Student: The target is a prophage regulatory protein from Nitrosomonas, possibly just one domain of it. Its sequence is: MQEISFKKKPAVLEQTSFSHANLYLRIRKGKFPHPVKIGSSSVWIDSEVNTVCRAMAAGYTDDQLKELVAKLEADRKNVVQ

The starting minibinder is: MKEKIAQVEQLIGKAENIMKEIDALMRFVENEVESSESKKQLQDMLHYAEDELPKILFGLFDLREILEKLEAQ

Structure prediction before any mutation:
Amino acid sequence: MQEISFKKKPAVLEQTSFSHANLYLRIRKGKFPHPVKIGSSSVWIDSEVNTVCRAMAAGYTDDQLKELVAKLEADRKNVVQ
Amino acid sequence: MKEKIAQVEQLIGKAENIMKEIDALMRFVENEVESSESKKQLQDMLHYAEDELPKILFGLFDLREILEKLEAQ
């Protein structure tokens, strides 16, 4: 059974090799998921980061990444039920 | 337009450096501040800065894009 877990920005940057600017550019372009707020902290959902990294490694185009990210973010609402 | 695009690129670079410094301060607070109350207060202030800096980057990205379109005309 997979539990939800979170990772902070330093771990995201290490895993992706993104600069801070590239991380936020990709988020603005819809090619990387937005963080969520847990208390005062902004963190990323671990499984979403891993999924996007696998997609990038698989050579997804920008349009494929945008579609994947949109689905990942939309699915956040379904988990709460 | 090339010189203004370069100026915007330099501003993006400065924002990158500020974010790196905020990360370093966050690591310091996490590892070196022993008081739970002080640690929480410092983390809350640093998280506020971390939330606001991407908004500056978004403006700079949009400005760069507009300038690049004007240069291409």
């Amino acid at each position: 059974m997979q539990e939800i877990s979170f990772k902070k920005k330093p771990a995201v940057l290490e895993q992706t090799s993104f600069s801070h600017a590239n991380l936020y550019l990709r988020i603005r372009k819809g090619k990387f998921p937005h963080p969520v707020k847990i208390g005062s902290s902004s963190v990323w959902i671990d499984s979403e980061v891993n999924t996007v990294c696998r997609a990038m490694a698989a050579g997804y185009t920008d349009d494929q990444l945008k579609e994947l990210v949109a689905k990942l973010e939309a699915d956040r609402k379904n988990v709460v039920q | 337009m090339k010189e203004k695009i370069a100026q915007v690129e330099q501003l993006i670079g400065k924002a990158e450096n500020i974010m790196k410094e905020i990360d370093a301060l966050m690591r310091f607070v996490e590892n070196e501040v022993e008081s739970s109350e002080s640690k929480k207060q410092l983390q809350d202030m640093l998280h506020y800065a971390e939330d606001e800096l991407p908004k500056i980057l978004f403006g700079l990205f949009d400005l760069r894009e507009i300038l690049e379109k004007l240069e291409a005309q």

Where does it sit?

Tutor: Two binder helices meet a helical patch around the target's His20, Ala21, Tyr24, Leu25 and Arg28, with further contacts to Lys9, Lys29, Lys37 and Ser40 to Ser42. The structures are computed, and so is every verdict on whether binding rises, falls or holds. Each mutant is made from and compared with the incumbent, the best design so far.

Student: Take Phe61Met + Asp62Ser. On the binder's second helix, Phe61 lies against the target's Ala21, Tyr24 and Leu25, and Asp62 forms a salt bridge with its Arg28.

Tutor: That is predicted to be very harmful, and the binder cannot be placed reliably. Losing a broad ring or a negative charge could each be responsible.

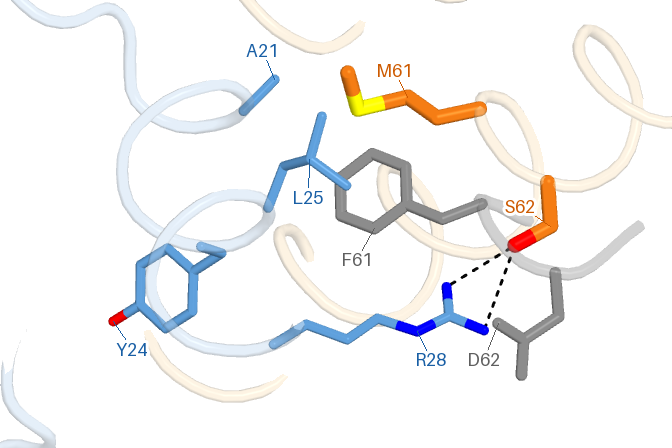
Phe61Met + Asp62Ser beside the target's Ala21, Tyr24, Leu25 and Arg28, with old side chains gray, new ones orange and target residues blue. Here and below, any dashes link polar atoms that lie close in one sampled model; the text follows the consensus of the predictions, so the two can differ.

Student: What about Lys20Arg + Phe61Val? Lys20, on the first helix, only grazes the target's His20.

Tutor: A much weaker binder is expected, with no trustworthy arrangement. Lys20Arg keeps its charge, so I suspect valine is too small to replace the ring, though the edits are not separated.

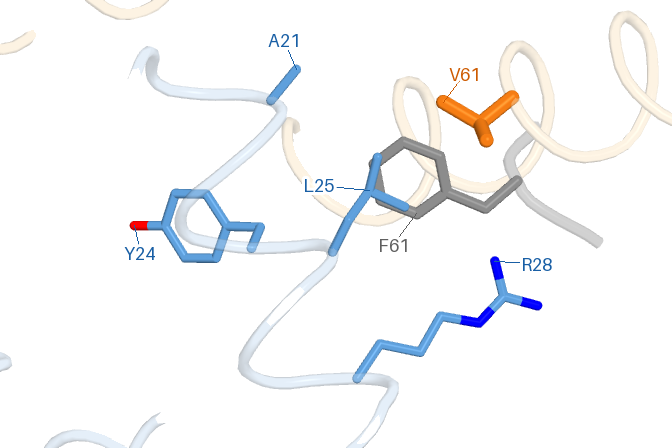
Phe61Val near the target's Ala21, Tyr24, Leu25 and Arg28.

Student: In His47Phe + Glu65Ala, both on the second helix, the histidine touches the target's Ser40 and hydrogen-bonds to Ser41. The glutamate pairs with its Lys29.

Tutor: The pair is predicted to be severely harmful, leaving the binder's position uncertain. Neither new side chain can make those polar interactions, which may explain it.

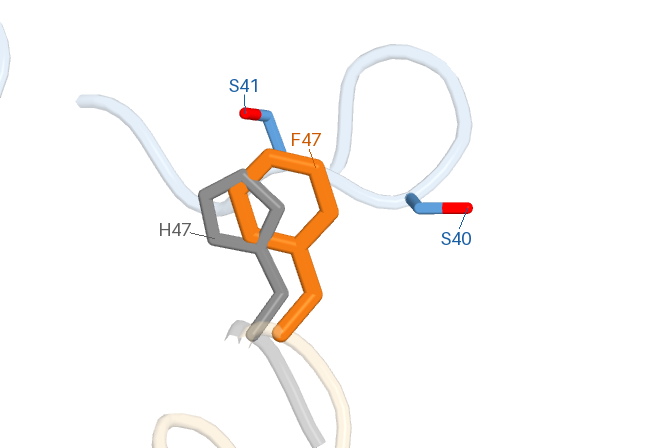
His47Phe next to the target's Ser40 and Ser41.

Student: And Phe58Thr + Glu65Met? Phe58, also on the second helix, rests against the target's Tyr24 and Arg28.

Tutor: Expect a far weaker binder, without a dependable model. Threonine probably covers too little of those long side chains, and methionine cannot pair with Lys29.

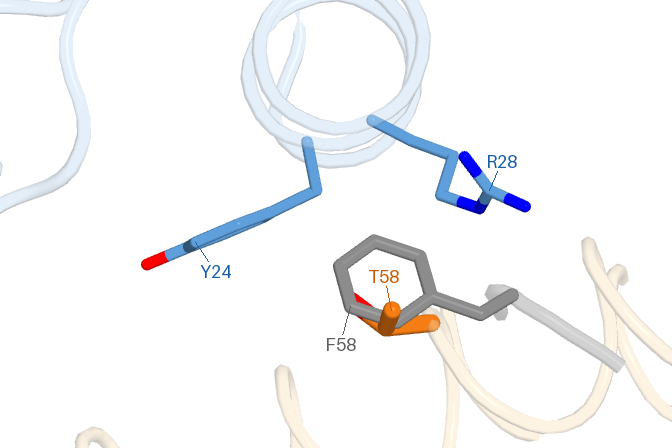
Phe58Thr with the target's Tyr24 and Arg28.

Student: How does Asp44Glu + Asp62Asn fare? Asp44 hydrogen-bonds to the target's Ser40, and Asp62 is the partner of its Arg28.

Tutor: Modest as they look, together they are predicted to be very harmful, and no clear complex emerges. Neutralizing position 62 is a plausible cause, but the longer side chain at 44 could contribute.

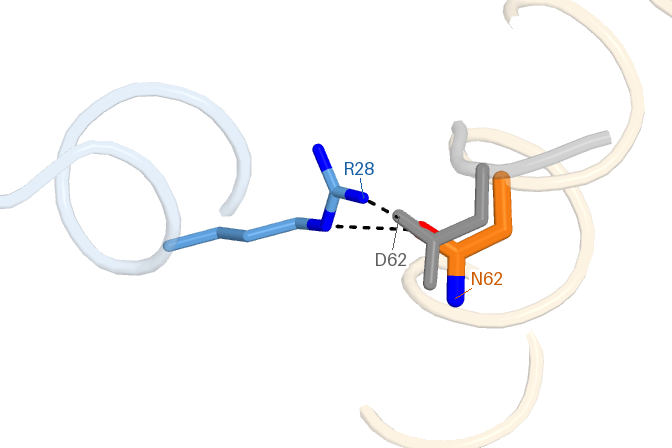
Asp62Asn and the target's Arg28.

Student: Consider Asp44Thr + Pro54Trp. Besides the contact with Ser40, this alters a proline within the second helix that touches the target's Tyr24.

Tutor: This mutant is expected to bind far more weakly, and its placement is unresolved. Tryptophan may be too bulky there, or threonine may serve Ser40 poorly.

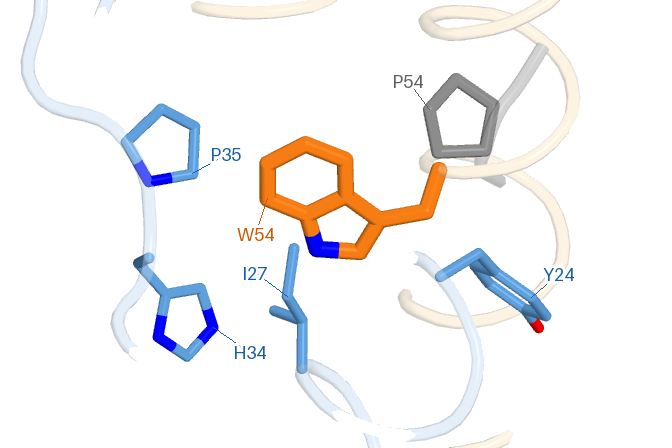
Pro54Trp among the target's Tyr24, Ile27, His34 and Pro35.

Student: What of Pro54Val + Phe58Tyr? Both old residues touch the target's Tyr24, and Phe58 also meets its Arg28.

Tutor: A much stronger binder is expected, and it becomes the incumbent. Val54 and Tyr58 keep the same partners, while side-chain hydrogen bonds to the target's His20 and Ser41 disappear elsewhere, so the contacts do not explain the gain. Valine may steady the helix by restoring the backbone NH that proline lacks, and tyrosine adds a polar tip, but neither can claim the credit alone.

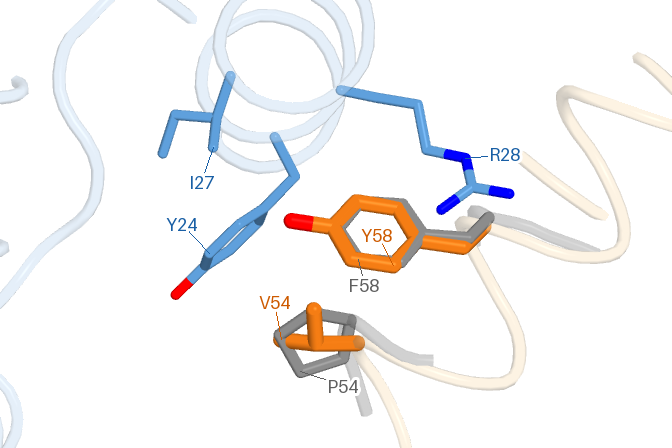
Pro54Val + Phe58Tyr beside the target's Tyr24, Ile27 and Arg28.

Student: Then Glu16Leu + Asp51Gln. Glu16, on the first helix, touches the target's Ser19 and His20 and hydrogen-bonds to the backbone of His20 and Ala21. Asp51, on the second, pairs with its Lys37.

Tutor: These are predicted to be strongly harmful. Leu16 touches His20 and Ala21 without hydrogen bonding, and Gln51 bonds to Ser42 instead of Lys37. The binder's Asp23 gains a salt bridge to the target's Lys9, but Leu57 and Phe61 leave Ala21. Glu16 may cap the start of the target's helix by accepting bonds from exposed NH groups, which leucine cannot do.

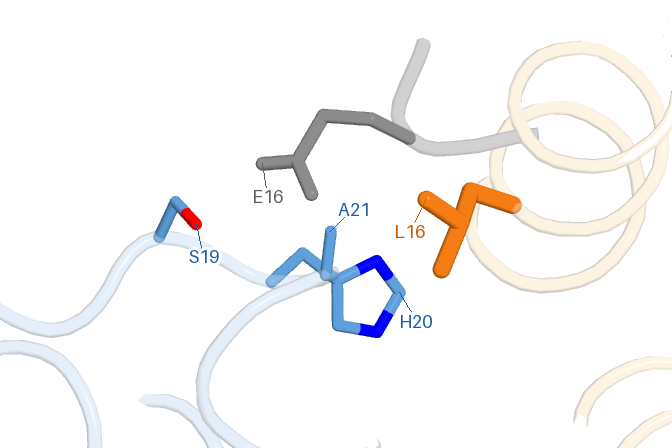
Glu16Leu at the target's Ser19, His20 and Ala21.

Student: Suppose we take Lys20Glu + Tyr58Phe. The lysine skims the target's His20, and the tyrosine lies along its Tyr24 and Arg28.

Tutor: The prediction is a far weaker binder with no settled position. The hydroxyl at 58 may matter, but the charge reversal at 20 prevents a firm conclusion.

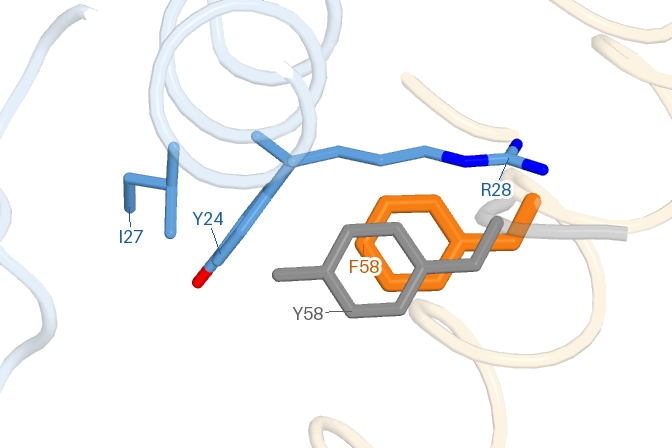
Tyr58Phe near the target's Tyr24, Ile27 and Arg28.

Student: How about Glu16Asn + Phe61Leu, changing the residue bonded to the target's backbone and the ring over its Ala21, Tyr24 and Leu25?

Tutor: The combination is predicted to be very harmful. Asn16 retains the backbone bonds, but Leu61 reaches only Leu25. New bonds from the binder's Asp23 to the target's Lys9 and His20 do not compensate. Reduced nonpolar coverage and the missing charge at 16 are both plausible costs.

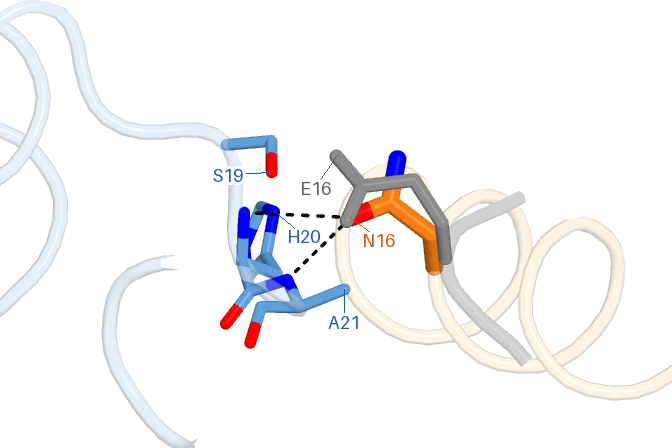
Glu16Asn by the target's Ser19, His20 and Ala21.

Student: And Glu16Gly + Glu50Lys? Glu16 holds the target's backbone, while Glu50, on the second helix, forms a salt bridge with its Lys9.

Tutor: Binding is expected to be much weaker, and no convincing complex forms. Glycine offers no side chain and can loosen a helix, while lysine probably repels Lys9.

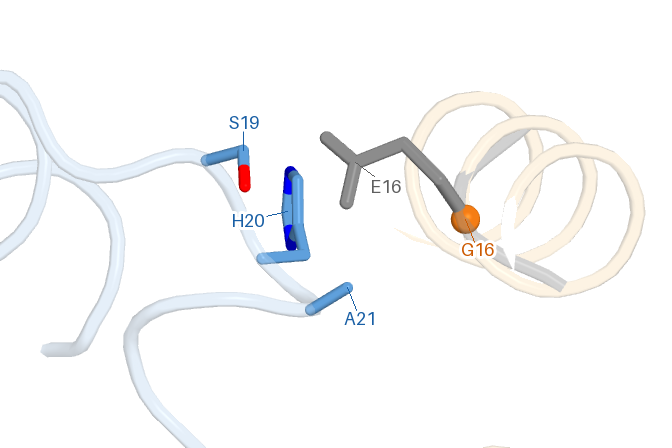
Glu16Gly overlaid on the incumbent's pose, with the target's Ser19, His20 and Ala21.

Student: What does Met19Phe + Glu50Asp do? Met19, on the first helix, contacts the target's His20 and Tyr24, and Glu50 pairs with its Lys9.

Tutor: It is predicted to be helpful, and both edits join the incumbent. Phe19 touches the same rings, Asp50 keeps the salt bridge, and the binder's Glu16 and Asp23 regain hydrogen bonds to the His20 side chain. A rigid aromatic may seat His20 better, although the shorter acid could share the credit.

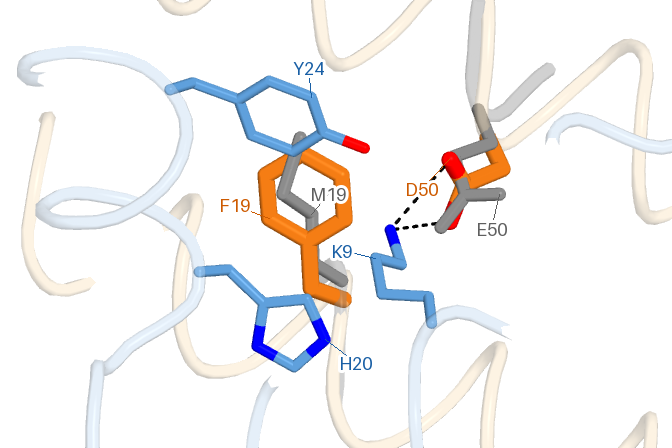
Met19Phe + Glu50Asp with the target's Lys9, His20 and Tyr24.

Student: Take Glu16Asp + Phe61Tyr. Glu16 now bonds to the target's His20 side chain as well as its backbone, and Phe61 still covers Ala21, Tyr24 and Leu25.

Tutor: A weaker binder is expected. Asp16 keeps only the backbone bonds, and Asp23 also releases the target's His20. Tyr61 bonds to the Ala21 backbone and touches Leu25 but loses Tyr24, whose backbone now bonds to the binder's Tyr58. The new polar contacts apparently do not repay the losses.

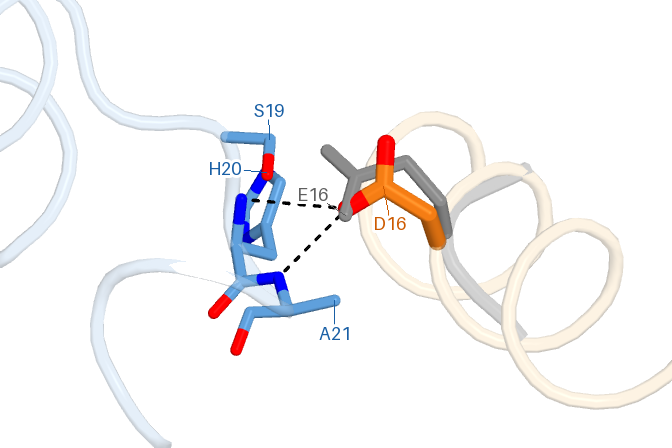
Glu16Asp alongside the target's Ser19, His20 and Ala21.

Student: And Phe19Arg + Phe61Tyr? Both old rings touch the target's Tyr24, and Phe19 also meets its His20.

Tutor: That is predicted to be very harmful, with no credible placement. Tyr61 allows a modelled complex in the previous mutant, so suspicion falls on the charged arginine between target rings.

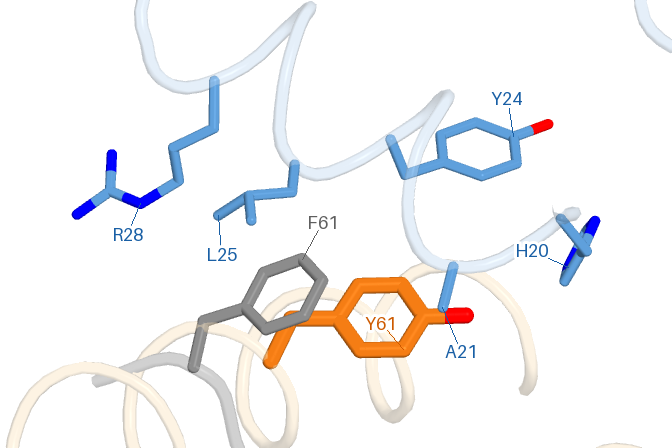
Phe61Tyr amid the target's His20, Ala21, Tyr24, Leu25 and Arg28.

Student: What about Phe61His + Asp62Glu, at the target's nonpolar patch and the salt bridge to its Arg28?

Tutor: This one is expected to bind more weakly. Glu62 preserves the bridge. His61 touches Ala21 and Leu25 and bonds to the Ala21 backbone but, like tyrosine, loses Tyr24. The binder's His47 also drops a hydrogen bond to the target's Ser40. I infer that a plain hydrocarbon ring suits position 61 better.

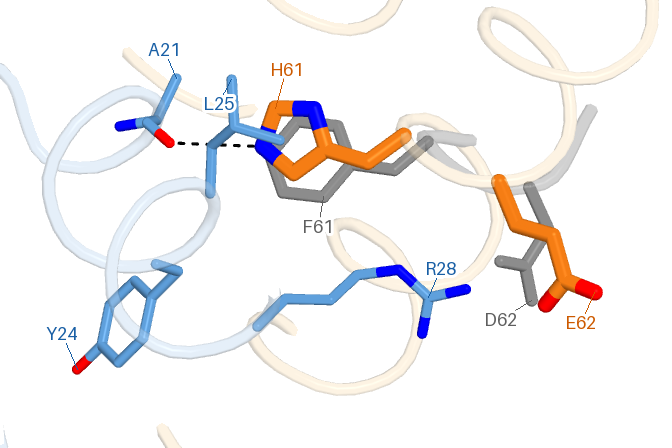
Phe61His + Asp62Glu facing the target's Ala21, Tyr24, Leu25 and Arg28.

Student: Consider Glu16Asp + Val54Pro. The glutamate bonds to the target's His20 and Ala21, and the valine touches its Tyr24.

Tutor: Together they are predicted to be highly harmful. Asp16 keeps the backbone bonds but not the one to the His20 ring, and Pro54 still touches Tyr24. The binder's Phe61 loses Ala21, while His47 and Asp51 gain bonds to the target's Ser41 and Ser42. The other Asp16 mutant suffers less, suggesting that proline adds a cost, perhaps by distorting the helix.

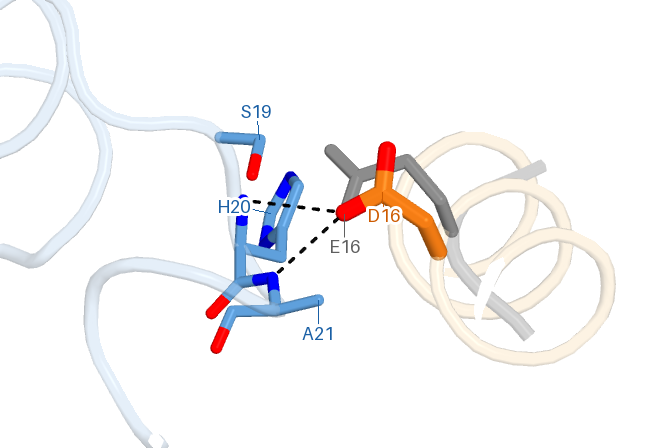
Glu16Asp near the target's Ser19, His20 and Ala21.

Student: How does His47Asn + Glu71Ala compare? His47 touches the target's Ser40 and Ser41, bonding to Ser40. Glu71, near the binder's end, has no lasting target contact.

Tutor: It is predicted to be harmless, with no clear gain, so the incumbent stays. Asn47 hydrogen-bonds to both serines, and Ala71 remains out of contact. A smaller polar group seems sufficient at 47.

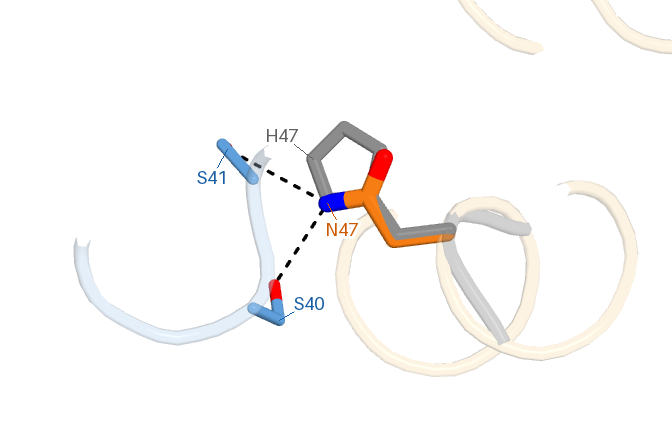
His47Asn beside the target's Ser40 and Ser41.

Student: And Glu16Tyr + Glu65Trp? Glu16 bonds to the target's His20 and Ala21, while Glu65 no longer holds any steady partner.

Tutor: A far weaker binder is expected, with no reliable structure. Tyrosine probably cannot reproduce the capping bonds, though the added tryptophan may also interfere.

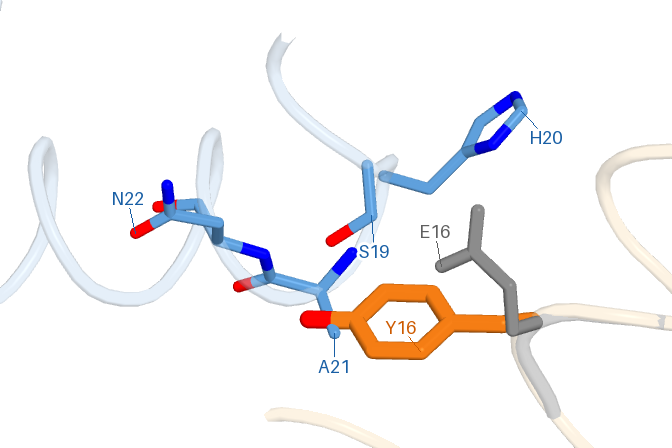
Glu16Tyr overlaid on the incumbent's pose, with the target's Ser19, His20, Ala21 and Asn22.

Student: Which design is best overall?

Tutor: The one carrying Met19Phe + Glu50Asp + Pro54Val + Phe58Tyr. It is expected to be a much stronger binder than the start, with a confidently modelled interface. Its sequence is: MKEKIAQVEQLIGKAENIFKEIDALMRFVENEVESSESKKQLQDMLHYADDELVKILYGLFDLREILEKLEAQ

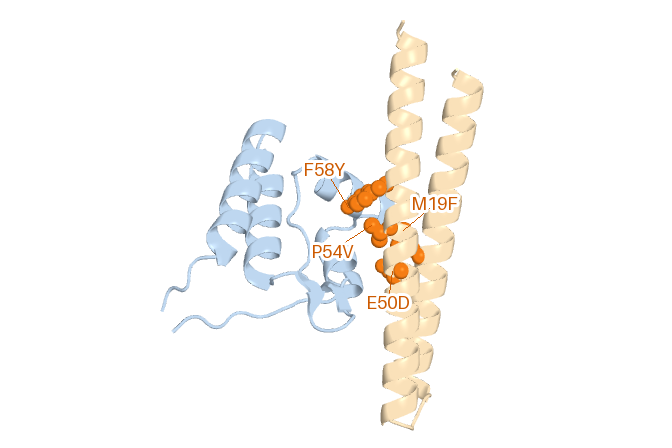
The whole final complex, with the target pale blue, the binder pale orange and side chains that differ from the start as orange spheres.

Student: So what does this target want from a binder?

Tutor: The predictions favor a largely nonpolar center around the target's Tyr24, built from the binder's Phe19, Val54, Leu57, Tyr58 and Phe61. Every mutant that replaces Phe61 is predicted to be weaker, as is every one replacing Glu16, which reaches both the target's backbone and its His20 ring.

Around that center, they favor binder acids at 50, 51 and 62 facing the target's Lys9, Lys37 and Arg28, with Asp23 toward His20. Near the target's serines, they favor Asp44 and a hydrogen-bonding residue at 47, either histidine or asparagine.

They argue against shrinking the central rings, putting proline or tryptophan at 54, adding positive charge at 19 or 50, and neutralizing those acids. Since the edits all come in pairs, each single-position preference remains an inference.